# Mutating a minibinder against spore protein YabP

The target, spore protein YabP: MNSYYDQKGSSSVPEQHDVTMKGRKHLDISGVKHVESFDNEEFLLETVMGMLSVRGQNLQMKNLDVEKGIVSIKGRVFDLVYLDEQQGDKAKGFFSKLFK

The starting minibinder: SALWAAVQALFKALRGLARRIEAGPSEDLEREYRRAAREGLREALRYVQRNPGDENSRKIVILALEIAMRFPEMVGMPPDPELEEIYREAKAVS

The predicted pose of the binder on its target:
Amino acid sequence: MNSYYDQKGSSSVPEQHDVTMKGRKHLDISGVKHVESFDNEEFLLETVMGMLSVRGQNLQMKNLDVEKGIVSIKGRVFDLVYLDEQQGDKAKGFFSKLFK
Amino acid sequence: SALWAAVQALFKALRGLARRIEAGPSEDLEREYRRAAREGLREALRYVQRNPGDENSRKIVILALEIAMRFPEMVGMPPDPELEEIYREAKAVS
Repeated sequence: MNSYYDQKGSSSVPEQHDVTMKGRKHLDISGVKHVESFDNEEFLLETVMGMLSVRGQNLQMKNLDVEKGIVSIKGRVFDLVYLDEQQGDKAKGFFSKLFK
Repeated sequence: SALWAAVQALFKALRGLARRIEAGPSEDLEREYRRAAREGLREALRYVQRNPGDENSRKIVILALEIAMRFPEMVGMPPDPELEEIYREAKAVS
């Protein structure tokens, strides 16, 4: 049973965040803590390195492994943007992105 | 596939509803949410029930349901008991 401080008891795996993109069509992301929203144009992922926005066209979640924190996305990728907050955008957080 | 079309239609509808609800909730917006969420996720659940070995699709449907079930609370709408039932059914698929 993981606790509030599970990240302190686990050394490398939960803190390792990798993004691998093959052919601008397959995207494998590790270190994913939560999938906050997804559709065919945008995935919003909370990662161990911050909130990550993946934008594109015809995006589909090909694989989801919540226990290992792995998400695979298929589709044409436009942007990957970390939304680790600029001071002016902190109030707009993940909820504003989800509902804008 | 039918799964992805249903999930995509749901989240496209939720995005549009979120923008419109900033102007104020209405009976039309609630009806659109209920239609999109119930119809889309029921179809996705049917796919998962017909393909019980596809654990990846079941996990995706469960995630989509959890996201959709947060929407009423965030916009001041009552929860949808049919979505709660769909969620329980999706969790029960082995």

All structures and outcomes below came from comparing computer predictions, and none was measured.

Variant 1. Changing glutamate 22 to arginine, in helix 1 of the binder, gave a poorer predicted binder than the starting design, which remained the baseline. The mutation reversed a charge, but neither design had a reliable placement on the target, so no contact could explain the result.

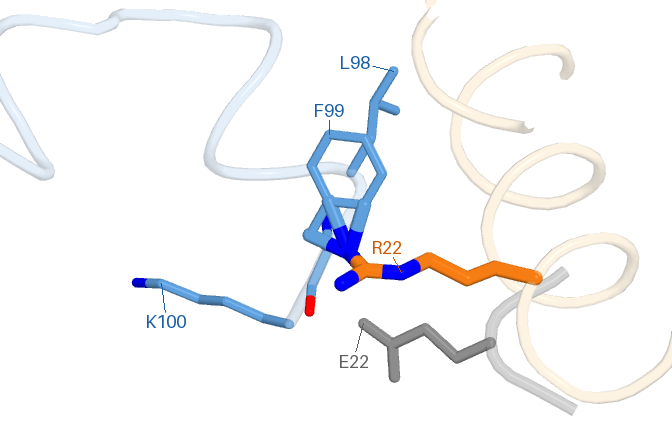
Glutamate 22 to arginine near target Leu98, Phe99 and Lys100, with the old binder laid onto the new pose, the old side chain gray, the new one orange and target residues blue. Throughout, dashed lines are the polar contacts of just the one model drawn; only those that persist from model to model count as bonds in the text.

Variant 2. Glutamine 8 to phenylalanine in helix 1, with isoleucine 60 to valine and arginine 70 to lysine in helix 3, was predicted to destabilize the complex. A polar side chain became aromatic and two others became smaller. The binding mode stayed uncertain, and no single mutation could be blamed.

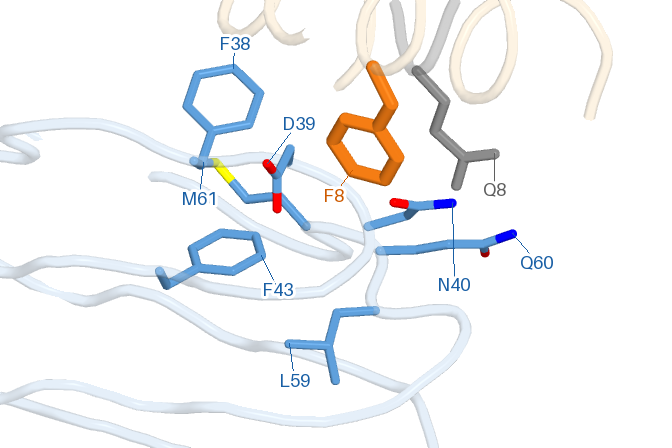
Glutamine 8 to phenylalanine, with target Phe38, Asp39, Gln60 and Met61.

Variant 3. Combining glutamine 8 to valine, arginine 19 to lysine and isoleucine 67 to arginine made a poorer predicted binder. The first two lay in helix 1, while the third put a charge in place of a hydrophobic side chain on helix 3. Again there was no dependable interface to interpret.

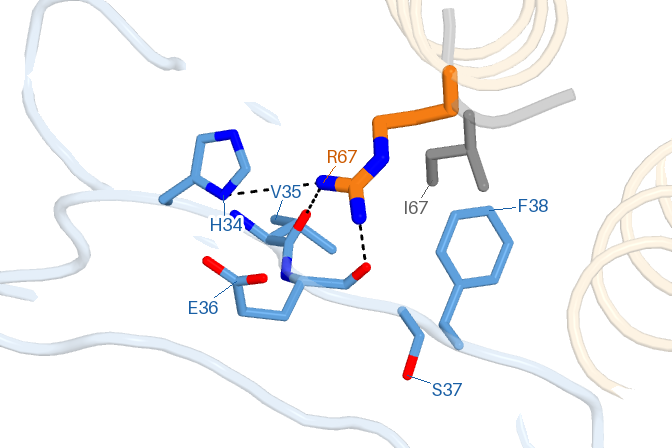
Isoleucine 67 to arginine, beside the target stretch from His34 to Phe38.

Variant 4. Valine 7 to alanine, phenylalanine 11 to tyrosine and alanine 18 to glutamine were together predicted to destabilize the complex. All three made helix 1 less hydrophobic, but with the binder's position unresolved, it was unclear whether that mattered.

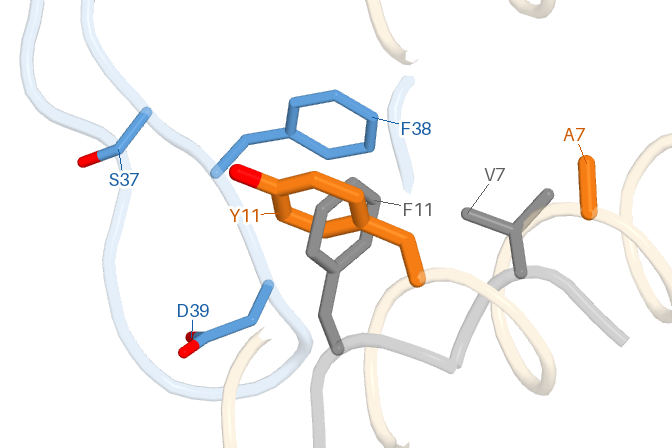
Phenylalanine 11 to tyrosine and valine 7 to alanine, with target Ser37, Phe38 and Asp39.

Variant 5. Glutamate 22 to arginine, now joined by leucine 63 to isoleucine and methionine 74 to arginine in helix 3, yielded a poorer predicted binder. This more positively charged design also found no well-defined position on the target, and the starting sequence was still the baseline.

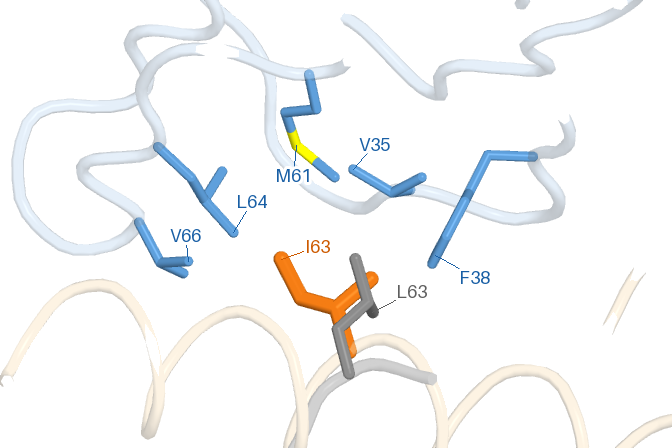
Leucine 63 to isoleucine, with target Val35, Phe38, Met61 and Leu64.

Variant 6. Mutating phenylalanine 71 to tryptophan in helix 3 was predicted to stabilize the complex. The binder now took up a defined position, with its Trp71 resting against Ser37 in a target strand. Tryptophan offers a broader ring system than phenylalanine, and that extra surface may have helped seat the helix. This variant became the baseline.

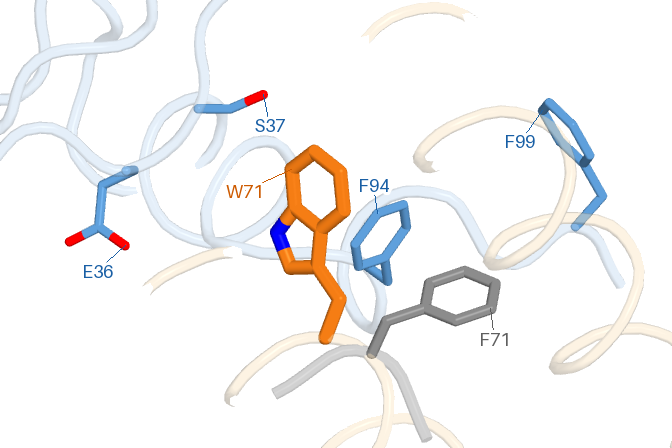
Phenylalanine 71 to tryptophan, with target Glu36, Ser37, Phe94 and Phe99.

Variant 7. Tryptophan 4 to asparagine in helix 1, with lysine 59 to leucine and arginine 70 to lysine in helix 3, produced a better predicted binder. Trp4 had lain against target Phe38, Phe43, Leu59, Gln60 and Met61 and hydrogen bonded to the backbone of target Leu59. The much smaller Asn4 bonded to the backbone of target Met61 instead. Binder position 59 still only grazed target Leu64, and Lys70 preserved the salt bridge to target Glu36. Elsewhere, binder Gln8 gained packing against target Phe38 and Gln60, while binder Arg15 exchanged a hydrogen bond to target Ser37 for a salt bridge to target Glu42. Removing the bulky ring may have made room for Gln8, though the effects of the mutations could not be separated. All three entered the baseline.

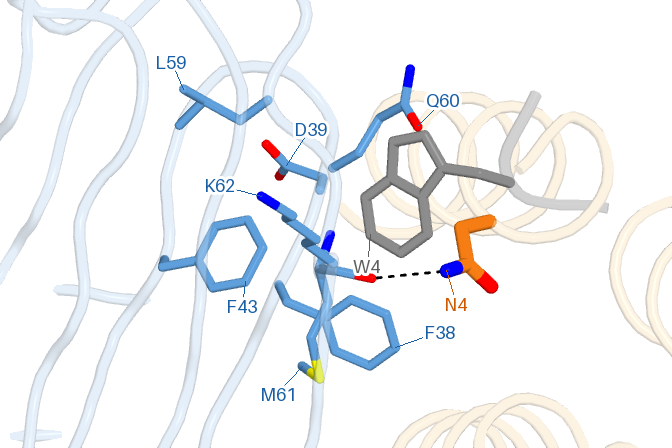
Tryptophan 4 to asparagine, with target Phe38, Phe43, Leu59, Gln60 and Met61.

Variant 8. Alanine 9 to threonine, isoleucine 67 to glutamate and lysine 70 to serine were predicted to destabilize the complex severely, and the binder no longer had a reliable placement. Ala9 in helix 1 had made no lasting contact. In helix 3, however, Ile67 had packed against target Glu36 and Phe38, and Lys70 had paired with that same glutamate. A plausible reading is that the variant brought a negative charge up to target Glu36 while removing its positive partner.

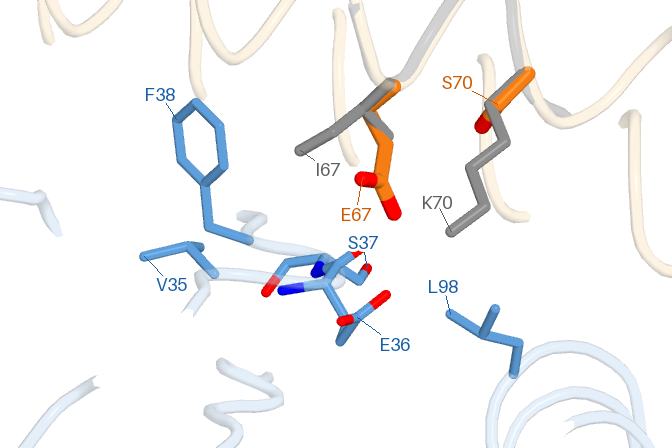
Isoleucine 67 to glutamate and lysine 70 to serine near target Glu36 and Phe38, with the variant laid onto the earlier design's pose.

Variant 9. With arginine 19 to valine in helix 1, the design was a poorer predicted binder. Arg19 had hydrogen bonded to the backbone of target Leu98 and leaned on target Phe99. Val19 touched target Phe95 and Phe99, but its side chain could not form that bond. Binder Arg15 also lost its bonds to the backbone of target Lys97 and Leu98, along with its packing against Leu98. New packing by binder Arg15, Ala18 and Glu22 apparently did not compensate, suggesting that this end of the target helix favored hydrogen bond donors.

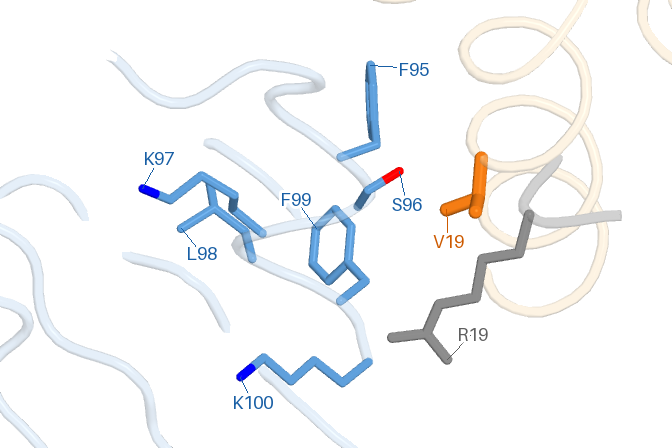
Arginine 19 to valine, with target Phe95, Lys97, Leu98 and Phe99.

Variant 10. Asparagine 56 to isoleucine in helix 3 was predicted to destabilize the complex. Asn56 had hydrogen bonded to the backbone of target Lys62 and Leu64, whereas Ile56 simply rested against target Asn63. An amide can both donate and accept hydrogen bonds, which suits the exposed backbone of a strand. Its loss probably outweighed the new contacts from binder Arg19 to the backbone of target Lys97 and from binder Met74 to target Phe94.

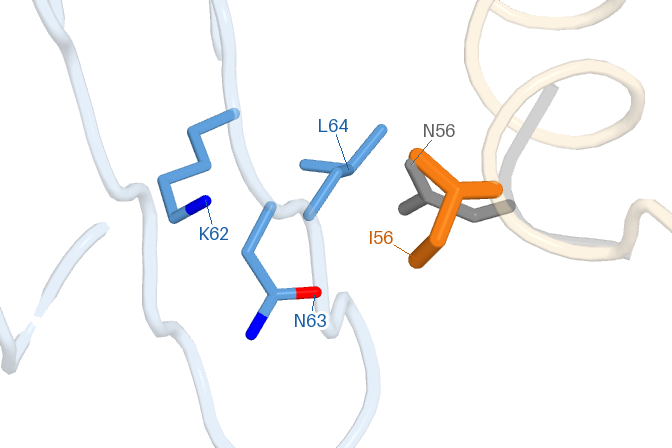
Asparagine 56 to isoleucine, with target Lys62, Asn63 and Leu64.

Variant 11. Changing asparagine 4 to isoleucine in helix 1 gave a far better predicted binder. Ile4 gave up the hydrogen bond to the backbone of target Met61 and packed against target Gln60 and Met61, while binder Gln8 gained a bond to the backbone of target Asp39. A compact hydrophobic side chain seemed to fit here, perhaps by covering the strand without crowding Gln8. The same substitution thus had opposite effects at binder positions 4 and 56, showing how much the value of a hydrogen bond can depend on its surroundings. This variant became the baseline.

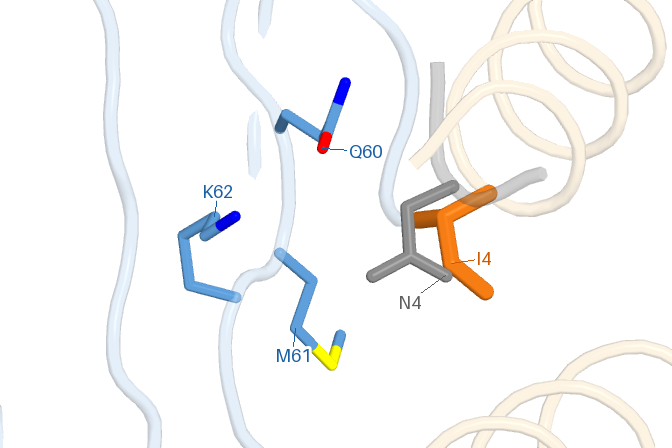
Asparagine 4 to isoleucine, with target Gln60, Met61 and Lys62.

Variant 12. Leucine 59 to valine, leucine 63 to methionine and isoleucine 67 to lysine, all in helix 3, made a much poorer predicted binder with no settled binding mode. Binder Leu59 had been marginal to the interface, but Leu63 had nestled among target Val35, Phe38 and Leu64, and Ile67 had covered target Glu36 and Phe38. Disturbing this largely hydrophobic patch was the likely cause, although no one mutation was isolated. Any attraction between Lys67 and target Glu36 was evidently not enough.

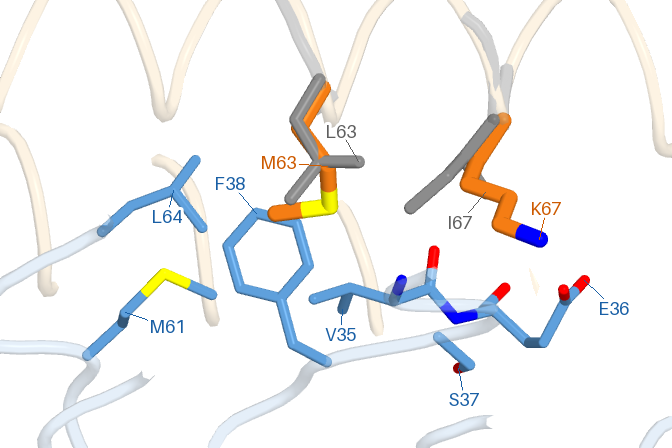
Leucine 63 to methionine and isoleucine 67 to lysine near target Val35, Glu36, Phe38 and Leu64, with the variant laid onto the earlier design's pose.

Variant 13. Isoleucine 4 to valine, glutamate 22 to leucine and lysine 70 to arginine left predicted binding about the same. Each new side chain took over its predecessor's role. In helix 1, Val4 met target Gln60 and Met61 and Leu22 met target Phe95, while in helix 3 Arg70 paired with target Glu36. Binder Gln8 lost its bond to target Asp39, and binder Ala64 lost contact with target Phe38, at no clear net cost. The baseline was kept.

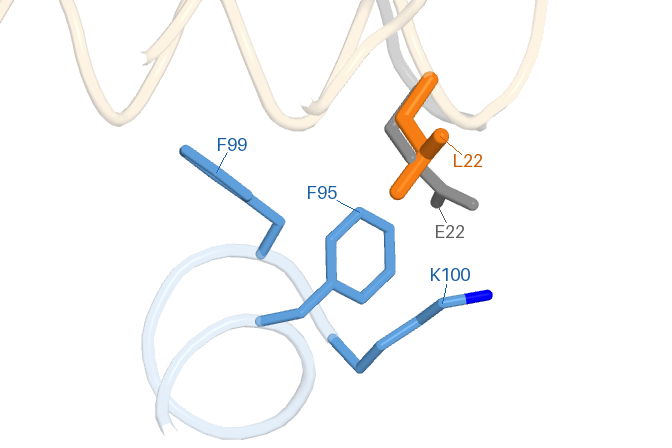
Glutamate 22 to leucine, with target Phe95, Phe99 and Lys100.

Variant 14. Arginine 19 to aspartate in helix 1, with leucine 63 to valine and methionine 74 to tryptophan in helix 3, was predicted to destabilize the complex greatly. Asp19, short and unable to donate a hydrogen bond, kept neither of the arginine's contacts with target Leu98 and Phe99. Val63 still reached target Val35 and Leu64 but not Phe38, and Trp74 touched target Phe95 but not Phe99. Binder Phe11 also left target Phe38, and binder Arg15 released the backbone of target Lys97 and Leu98. Despite new contacts from Arg15 to target Ser37 and from binder Ile67 to target Val35, both helices appeared to lose grip.

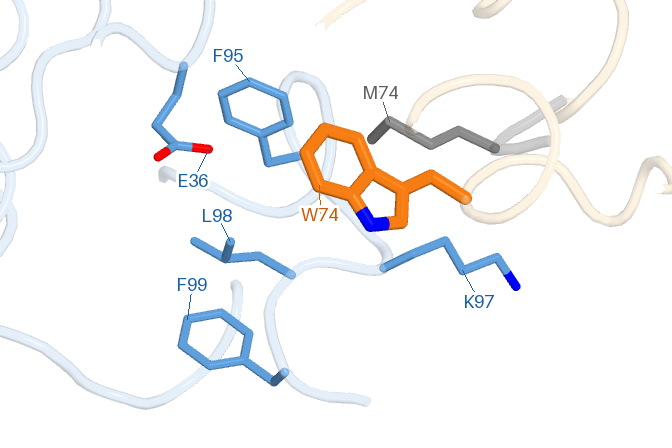
Methionine 74 to tryptophan, with target Glu36, Phe95, Leu98 and Phe99.

Variant 15. On its own, methionine 74 to valine in helix 3 resulted in a far poorer predicted binder. The long, flexible Met74 had lain against Phe95 and Phe99 of the target helix, whereas Val74 only brushed Phe95. Binder Arg19 also lost its bond to the backbone of target Leu98. Valine was probably too short to engage both rings, and new packing by binder Leu63 and Ile67, against target Met61 and Val35 respectively, did not make up the difference.

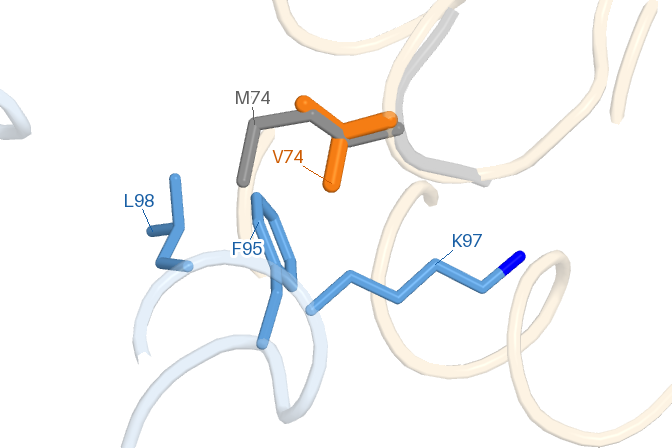
Methionine 74 to valine near target Phe95, Lys97 and Leu98, with the old binder laid onto the new pose.

Variant 16. Glutamate 22 to tryptophan in helix 1 made little difference to the predicted stability of the complex. Trp22 maintained the contact with target Phe95 and extended to target Lys100, while binder Ala64 no longer touched target Phe38. A larger side chain here brought no evident benefit, and the mutation was not carried forward.

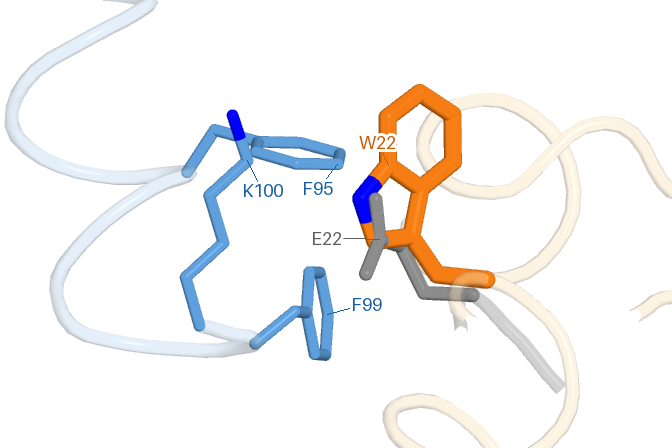
Glutamate 22 to tryptophan, with target Phe95, Phe99 and Lys100.

Variant 17. Isoleucine 4 to valine, alone this time, was predicted to be roughly neutral. Val4, also branched and hydrophobic, held on to target Gln60 and Met61. Binder Trp71 gained a hydrogen bond to the backbone of target Glu36, while binder Gln8 lost its bond to target Asp39 and binder Ala64 its contact with target Phe38. The extra carbon of isoleucine seemed dispensable, and the baseline stood.

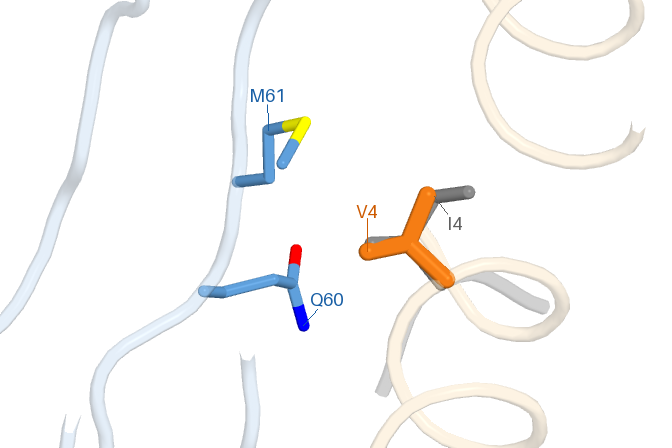
Isoleucine 4 to valine, with target Gln60 and Met61.

The best design overall was variant 11, a far better predicted binder than the start, with a confidently modelled interface. Its net changes were tryptophan 4 to isoleucine, lysine 59 to leucine, arginine 70 to lysine and phenylalanine 71 to tryptophan.

Its sequence: SALIAAVQALFKALRGLARRIEAGPSEDLEREYRRAAREGLREALRYVQRNPGDENSRLIVILALEIAMKWPEMVGMPPDPELEEIYREAKAVS

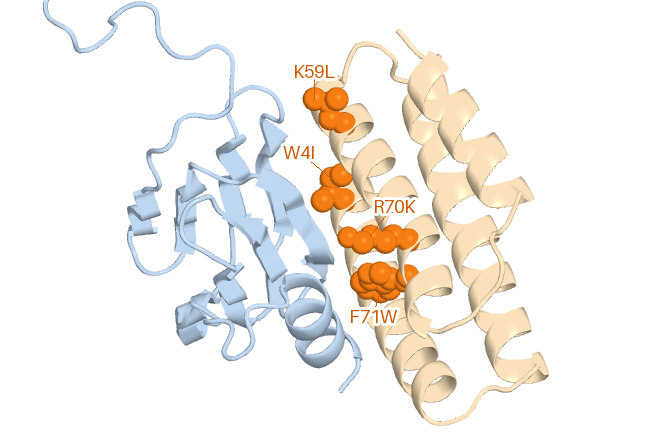
The whole final complex, with the target pale blue, the binder pale orange and the side chains that differ from the start as orange spheres.

Against YabP, the predictions favored a binder that covered two hydrophobic areas. On the target strands, Phe38 was surrounded by binder Val7, Phe11, Ile60, Leu63, Ala64 and Ile67, while isoleucine or valine at binder position 4 suited target Gln60 and Met61. On the target helix, Phe95 and Phe99 favored the reach of methionine at binder position 74. Tryptophan at binder position 71 spanned the two areas, touching target Ser37, Leu98 and Phe99.

Around this core, the predictions favored polar side chains able to bond to the target backbone: the amides of binder Gln8 and Asn56 along the strands and their adjoining loops, and binder Arg15 and Arg19 at the end of the target helix. Positive charges met the target's acidic residues, with binder Lys12 at target Glu41, binder Arg15 at target Asp39 and Glu42, and lysine or arginine at binder position 70 facing target Glu36. Binder position 22 tolerated leucine and tryptophan, although arginine there fared worse in the starting design.

The predictions argued against shortening binder Met74 to valine, or trading the hydrogen bonds of binder Arg19 or Asn56 for hydrophobic contact. They also disfavored a charge at binder position 67 and replacements for binder Leu63, though those appeared only alongside other mutations.